Student: Which surface of the target, an HTH LytTR-type domain-containing protein from Paenibacillus, does this nanobody cover?

Target: MNLPLPCINKNKDKVSVFIEEVVLFTVQKNDLLVHTVTEKYILRLQGSLDAFEVIFSPFGFSKLDSGNLVHLAKIKYIDEKLRTAHFDNNLQVNISMPNMHKVKHLPRKTKKTRVDHAI

Starting nanobody: QVQLQESGGGLVQAGGSLRLSCATSTHLSSLFFVAWFRQAPGKEREFVAVLFLLLGITDYANSVKNRFTISRDNAKNTVYLQMNSLKPEDTAVYYCAAIDLNLSTYFDKNKYNWGQGTQVTVSS

The two are predicted to dock like this:
């Protein structure tokens, strides 16, 4: 299901951002920011990240820290040592220790390439 | 958990009008949004219109903009889709979907509440 979200862009124009393009939500001051891989928007809906976690969980969003709500399918890899989730375009967010279980099955950066001794 | 039932579909000539209804089992004030989607044979289900209930914000797919209007009747716990200037390409099963603000742990968080759908057929 691809639902448009009512947003404001950097030029203060009202725009629609389809939820399938959203990588994550963050909070800045009193604004809820909508991030795609290329741009940031201000969400024109009222609510907390906790409320939006409930609302957007059917779309595959989950909080990984108190300050983020992440589209889990958009994560490229997890850095387990730094506890960070990494997306396209060098975007990354922190993962609190209690939330590490939510990304248990996602790809890790630290996979080693074996050197074959049979050379 | 919210129950949804669509009605008002039928057969109509091109250029005609229909009004679809989405009756909800709860007060509309407990819902975050009500949205309409449609699915033509052999195609993916596609977005048509949304009403975000708290602020009354609406949005529409480009293909239906200025022809379709989403509205509500709080007393009847019903959301409407007024469809004007209908075209053969509007032929589809129309579904309403909603998210309840008071979701419980027994509800599947990975699924919307969907209605059963109502068939709209627009003839040439």
């Amino acid at each position: 299901m691809n639902l448009p979200l009512p947003c404001i862009n950097k030029n203060k124009d009202k725009v629609s951002v389809f939820i399938e393009e959203v990588v994550l939500f963050t909070v800045q001051k009193n604004d809820l920011l909508v991030h795609t891989v290329t741009e940031k928007y201000i969400l024109r809906l009222q609510g907390s990240l906790d409320a939006f976690e409930v609302i957007f969980s059917p779309f595959g969003f989950s909080k990984l820290d108190s300050g983020n709500l992440v589209h889990l399918a958009k994560i490229k890899y997890i850095d387990e040592k730094l506890r960070t989730a990494h997306f396209d375009n060098n975007l990354q967010v922190n993962i609190s220790m209690p939330n590490m279980h939510k990304v248990k099955h996602l790809p890790r950066k630290t996979k080693k390439t074996r050197v074959d001794h049979a050379i | 958990q919210v129950q949804l039932q669509e009605s008002g579909g039928g057969l109509v000539q091109a250029g005609g009008s229909l009004r679809l209804s989405c009756a909800t089992s709860t007060h509309l004030s407990s819902l975050f949004f009500v949205a309409w989607f449609r699915q033509a044979p052999g195609k993916e289900r596609e977005f048509v219109a949304v009403l975000f209930l708290l602020l009354g914000i609406t949005d529409y797919a480009n293909s239906v903009k200025n022809r379709f209007t989403i509205s509500r009747d709080n007393a009847k716990n019903t959301v409407y889709l007024q469809m004007n200037s209908l075209k053969p390409e509007d032929t589809a099963v129309y579904y309403c979907a909603a998210i309840d603000l008071n979701l419980s742990t027994y509800f599947d968080k990975n699924k919307y509440n969907w209605g059963q759908g109502t068939q709209v057929t627009v003839s040439s």

Tutor: A largely hydrophobic patch formed by the target's N-terminal stretch (Met1 to Pro6), the loop from Arg44 to Gln46, and a helical segment around Ile55. Numbering is sequential along each chain, without an antibody scheme. All structures and outcomes here are computed, with no experiment behind them. Each variant is compared with the reference, the best design so far.

Student: What about F32W? The binder's Phe32, in CDR1, rests against the target's Leu45, Phe52 and Ile55.

Tutor: It is predicted to be strongly deleterious. No reliable pose emerges, so I can only infer that the indole is too bulky here.

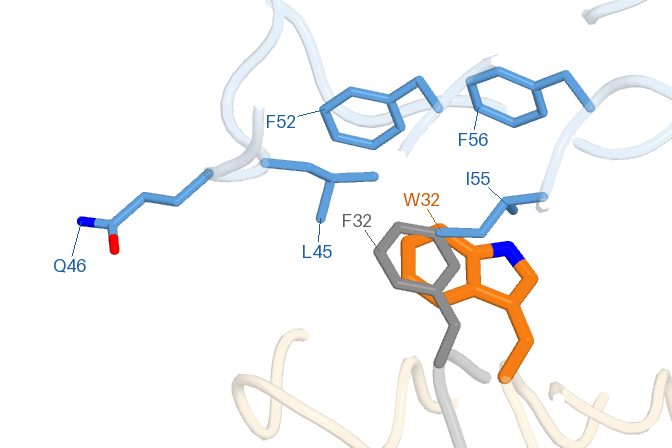
F32W beside the target's Leu45, Phe52 and Ile55, with the old side chain gray, the new one orange and target residues blue. Each close-up shows one of several predicted models, with close polar atoms joined by dashes; the discussion ignores those that don't recur across predictions.

Student: And F32M, replacing the same ring with a flexible chain?

Tutor: It underperforms badly in silico. Methionine reaches Leu45 and Ile55 but misses the target's Phe52, and the binder's Phe47 loses Leu3. The site probably needs phenylalanine's size and flat shape.

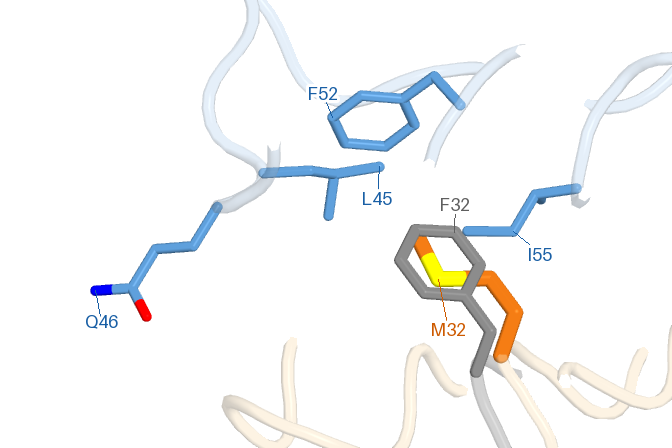
F32M with the target's Leu45, Phe52 and Ile55.

Student: Next door, the binder's Phe33 touches the target's Leu3. What does F33Y do?

Tutor: It is predicted to impair binding severely, and the pose becomes uncertain. The added hydroxyl may find neither room nor a polar partner.

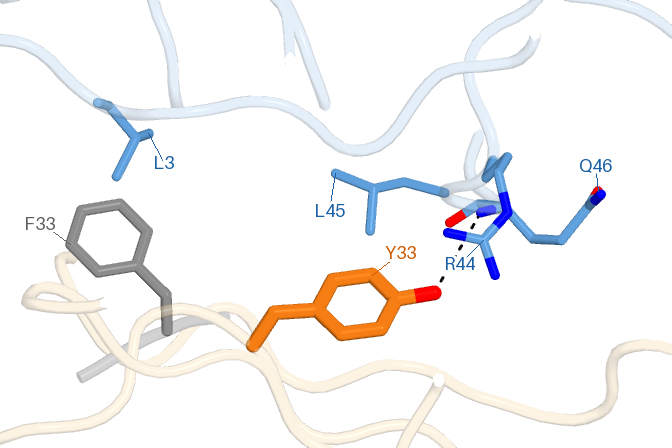
F33Y near the target's Leu3 and Leu45.

Student: How about F52Y with L55V, in CDR2? The binder's Phe52 contacts Leu3, Pro6 and Leu45, while its Leu55 grazes Arg44 and Gln46.

Tutor: The pair is predicted to stabilize the complex and becomes the reference. Tyr52 trades the Leu3 contact for a hydrogen bond to the Pro4 backbone, Val55 only brushes the target's loop, and the binder's Tyr112 gains Pro58. Either substitution could be responsible.

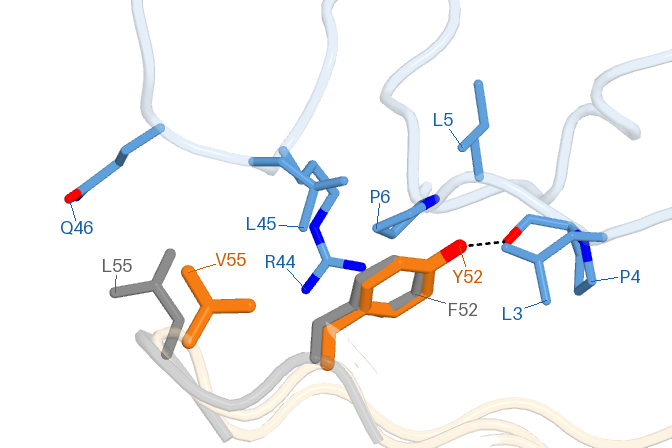
F52Y and L55V with the target's Pro4, Pro6, Arg44 and Leu45.

Student: The binder's Asp59 lies against Pro4 and hydrogen-bonds to Ser16. What happens with D59Y?

Tutor: That is a poorer predicted binder. The ring touches Pro4, Leu5, Pro6 and Ser16, but the hydrogen bond disappears and the binder's Ile57 loses Arg44. Broader packing apparently fails to repay those losses.

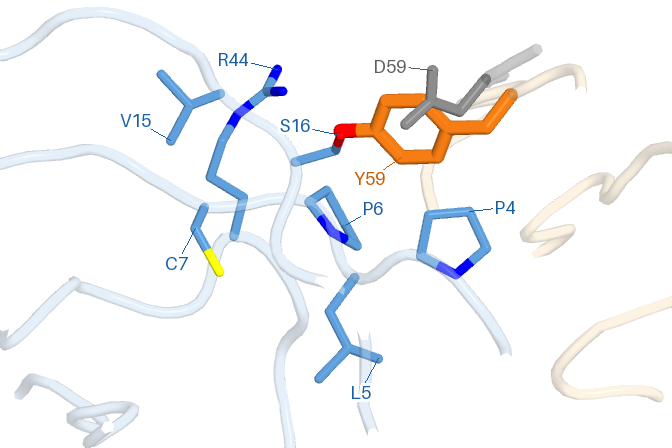
D59Y with the target's Pro4, Leu5, Pro6 and Ser16.

Student: And V55E, where the binder's valine just skims Arg44 and Leu45?

Tutor: It is predicted to be beneficial and is carried forward. Glu55 lies against Leu45 and hydrogen-bonds to the Gln46 backbone, while the binder's Leu54 gains Gln46. A longer, polar side chain seems to anchor this edge better than valine.

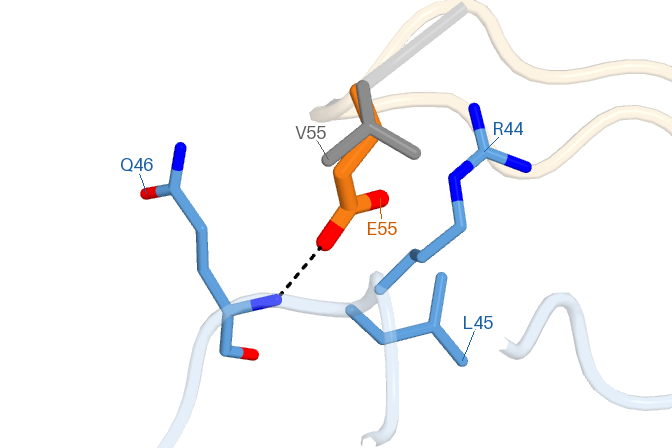
V55E with the target's Arg44, Leu45 and Gln46.

Student: In CDR3, Tyr106 has no lasting contact with the target. What about Y106E?

Tutor: It is predicted to be neutral, so tyrosine stays. Glutamate finds no steady partner either, which probably explains the indifference.

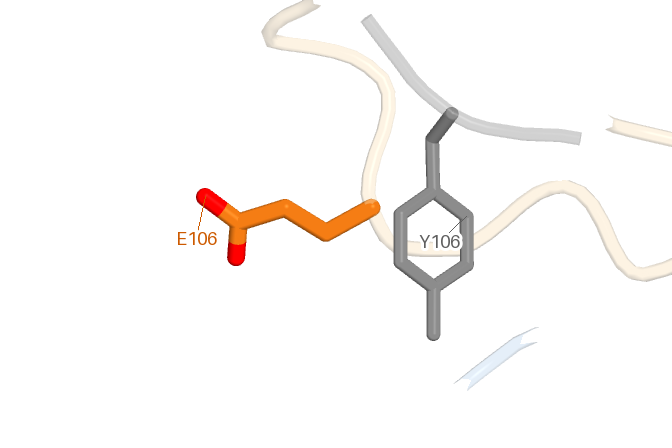
Y106E, with the old binder overlaid on the new pose and no target residue near enough to draw.

Student: Does Y52F matter? The binder's Tyr52 bonds to the Pro4 backbone and touches Pro6 and Leu45.

Tutor: Predicted binding is essentially unchanged, and the reference keeps Tyr52. Phenylalanine gives up the hydrogen bond and regains Leu3, so the ring seems to matter more than the hydroxyl.

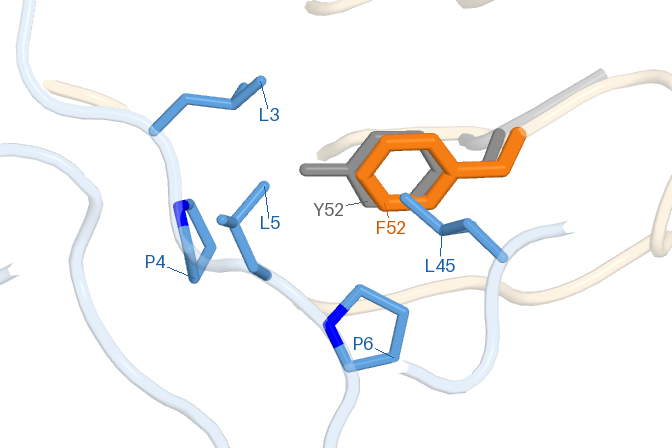
Y52F with the target's Leu3, Pro4, Pro6 and Leu45.

Student: The binder's Lys109 now leans on Pro58. What does K109E do?

Tutor: The charge reversal is neutral in silico and is not kept. Glu109 makes no persistent contact, suggesting that lysine's contributes little.

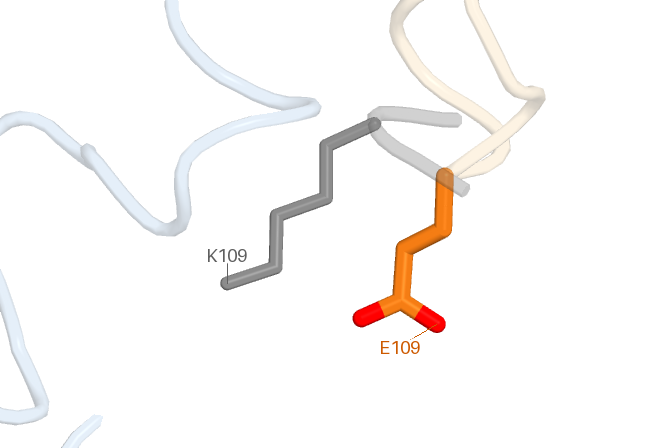
K109E, with the old binder overlaid on the new pose and no target residue in drawing range.

Student: What about F33I with E55Y? The binder's Phe33 touches Leu3, and its Glu55 holds Leu45 and the Gln46 backbone.

Tutor: Together they are predicted to be neutral, so the reference stands. Ile33 still meets Leu3, and Tyr55 keeps glutamate's contacts while also lying against Gln46. The binder's Phe47 loses Leu3 and its Leu54 loses Gln46, so gains and losses may cancel.

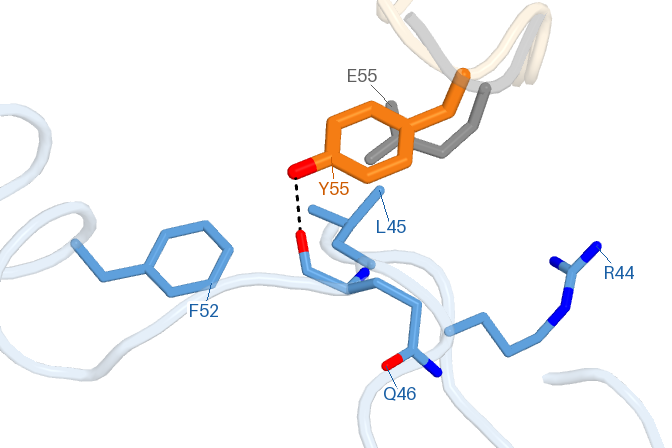
E55Y with the target's Arg44, Leu45 and Gln46.

Student: And Y106L with K109N, replacing the binder's unengaged tyrosine and the lysine on Pro58?

Tutor: The variant performs like the reference in silico, and neither substitution is adopted. Leu106 reaches the target's Val54, while Asn109 has no steady partner. Both positions look peripheral.

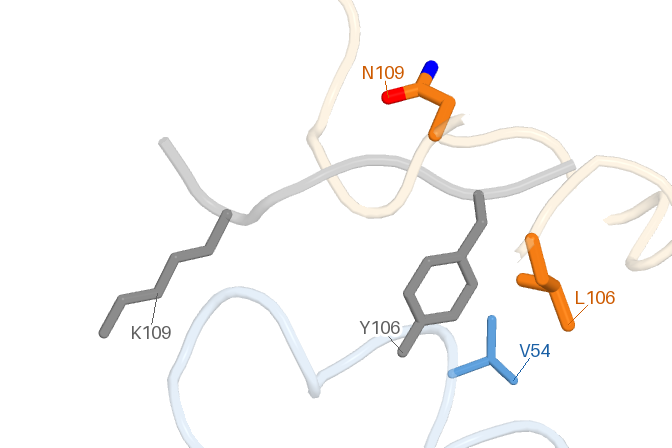
Y106L and K109N near the target's Val54, with the old binder overlaid on the new pose.

Student: How does L54I with E55D fare? The binder's Leu54 touches Gln46, and its Glu55 engages Leu45 and the Gln46 backbone.

Tutor: Predicted binding stays about level, leaving the reference in place. Ile54 loses hold of the target, but Asp55 preserves both of glutamate's interactions, so a shorter acid appears adequate.

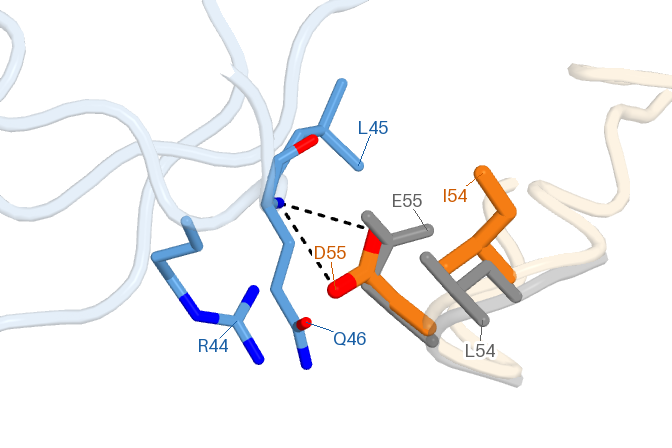
E55D and L54I with the target's Arg44, Leu45 and Gln46.

Student: In CDR3, Tyr112 contacts the target's Met1, Pro58 and Phe59. What about Y112W?

Tutor: It outperforms the reference in silico and replaces it. Tryptophan keeps those contacts, adds Leu3 and hydrogen-bonds to the Ile55 backbone. The larger ring likely bridges the target's N-terminus and helix more fully, with its NH available as a donor.

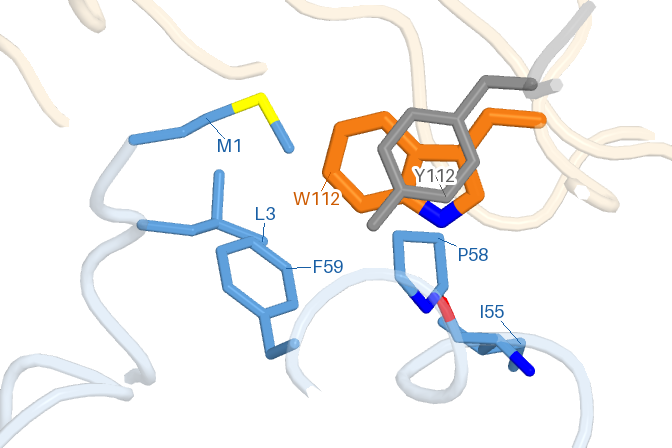
Y112W with the target's Met1, Leu3, Ile55, Pro58 and Phe59, the old binder overlaid on the new pose.

Student: What does E55Y do alone, replacing the binder's glutamate on Leu45 and the Gln46 backbone?

Tutor: It is predicted to destabilize the complex. Tyrosine retains the packing and hydrogen bond, and the binder's Leu54 loses Gln46. That contact went without apparent cost in the L54I variant, so the contacts leave this result unexplained. The earlier neutral pairing with F33I also lacked Trp112, which prevents a direct comparison.

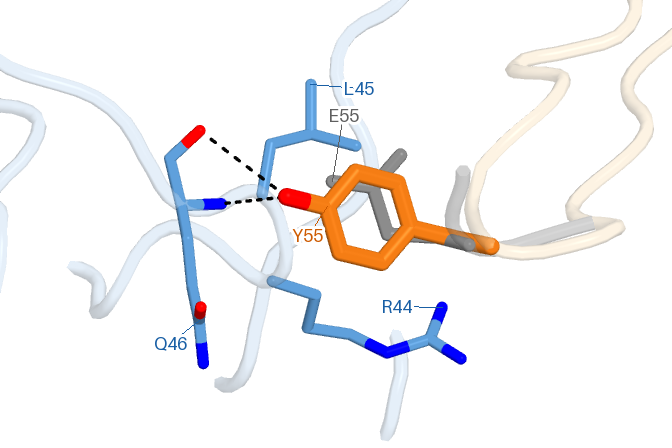
E55Y beside the target's Arg44, Leu45 and Gln46.

Student: And Y52W, at the binder tyrosine that engages Pro4, Pro6 and Leu45?

Tutor: It is predicted to be neutral, so tyrosine remains. Tryptophan spreads over Leu3, Leu5, Pro6, Leu45 and Phe56, but the hydrogen bond goes, and the binder's Phe32 trades the target's Leu45 and Phe52 for Ala51. One ring's gain may be the other's loss.

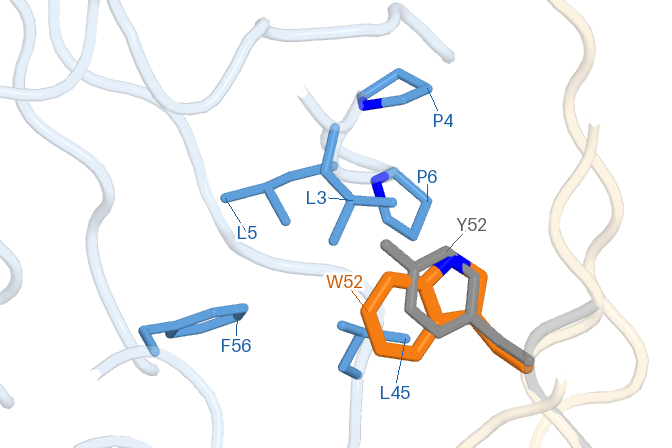
Y52W with the target's Leu3, Leu5, Pro6, Leu45 and Phe56.

Student: What about E55L with W112M? The binder's Glu55 holds Leu45 and Gln46, and its Trp112 spans Met1, Leu3, Ile55, Pro58 and Phe59.

Tutor: The pair is predicted to impair binding. Leu55 only grazes Arg44, Met112 misses Leu3, and both hydrogen bonds to the target's backbone vanish. The binder's Tyr106 also loses a contact it had picked up with Val54. Either substitution could account for the decline.

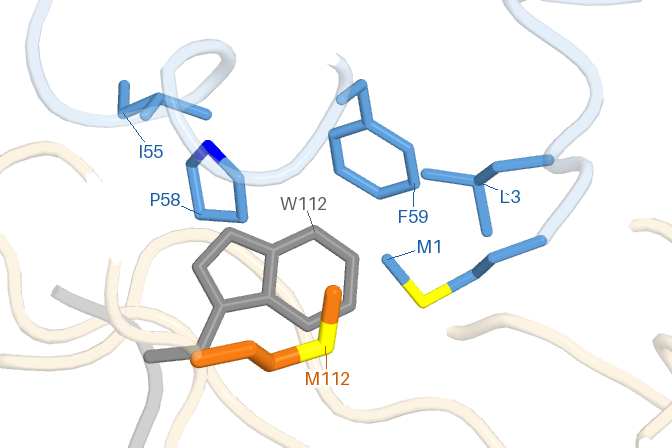
W112M with the target's Met1, Leu3, Ile55, Pro58 and Phe59.

Student: Which design is best overall?

Tutor: The one carrying F52Y, L55E and Y112W, a far better predicted binder than the start, with a confidently modelled interface.

Final nanobody: QVQLQESGGGLVQAGGSLRLSCATSTHLSSLFFVAWFRQAPGKEREFVAVLYLLEGITDYANSVKNRFTISRDNAKNTVYLQMNSLKPEDTAVYYCAAIDLNLSTYFDKNKWNWGQGTQVTVSS

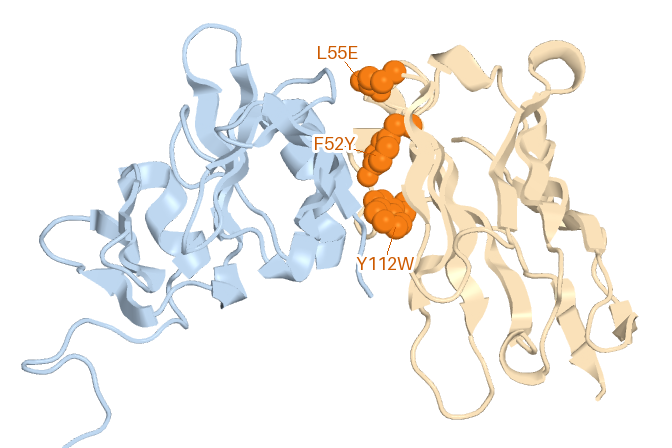
The final complex, with the target pale blue, the binder pale orange and side chains that differ from the start as orange spheres.

Student: So what does this target want from a binder?

Tutor: The predictions favor a fitted hydrophobic core with hydrogen bonds around it. On the binder, that means phenylalanine at 32 against the target's Leu45, Phe52 and Ile55, a nonpolar residue at 33 on Leu3, an aromatic ring at 52 over Pro6 and Leu45, and tryptophan at 112 between the N-terminus and helix. They also favor an acid at 55 by the Gln46 backbone and aspartate at 59 for Ser16. Binder positions 106 and 109 look tolerant, while Phe37, Phe47, Val50, Ile57, Ile99, Leu101 and Trp114 add packing but were never varied.

The predictions argue against tryptophan or methionine at 32, a hydroxyl on the ring at 33, and tyrosine in place of the acid at 55 or 59. Extra contacts alone are a poor guide, especially when they cost a hydrogen bond or disturb a neighbor.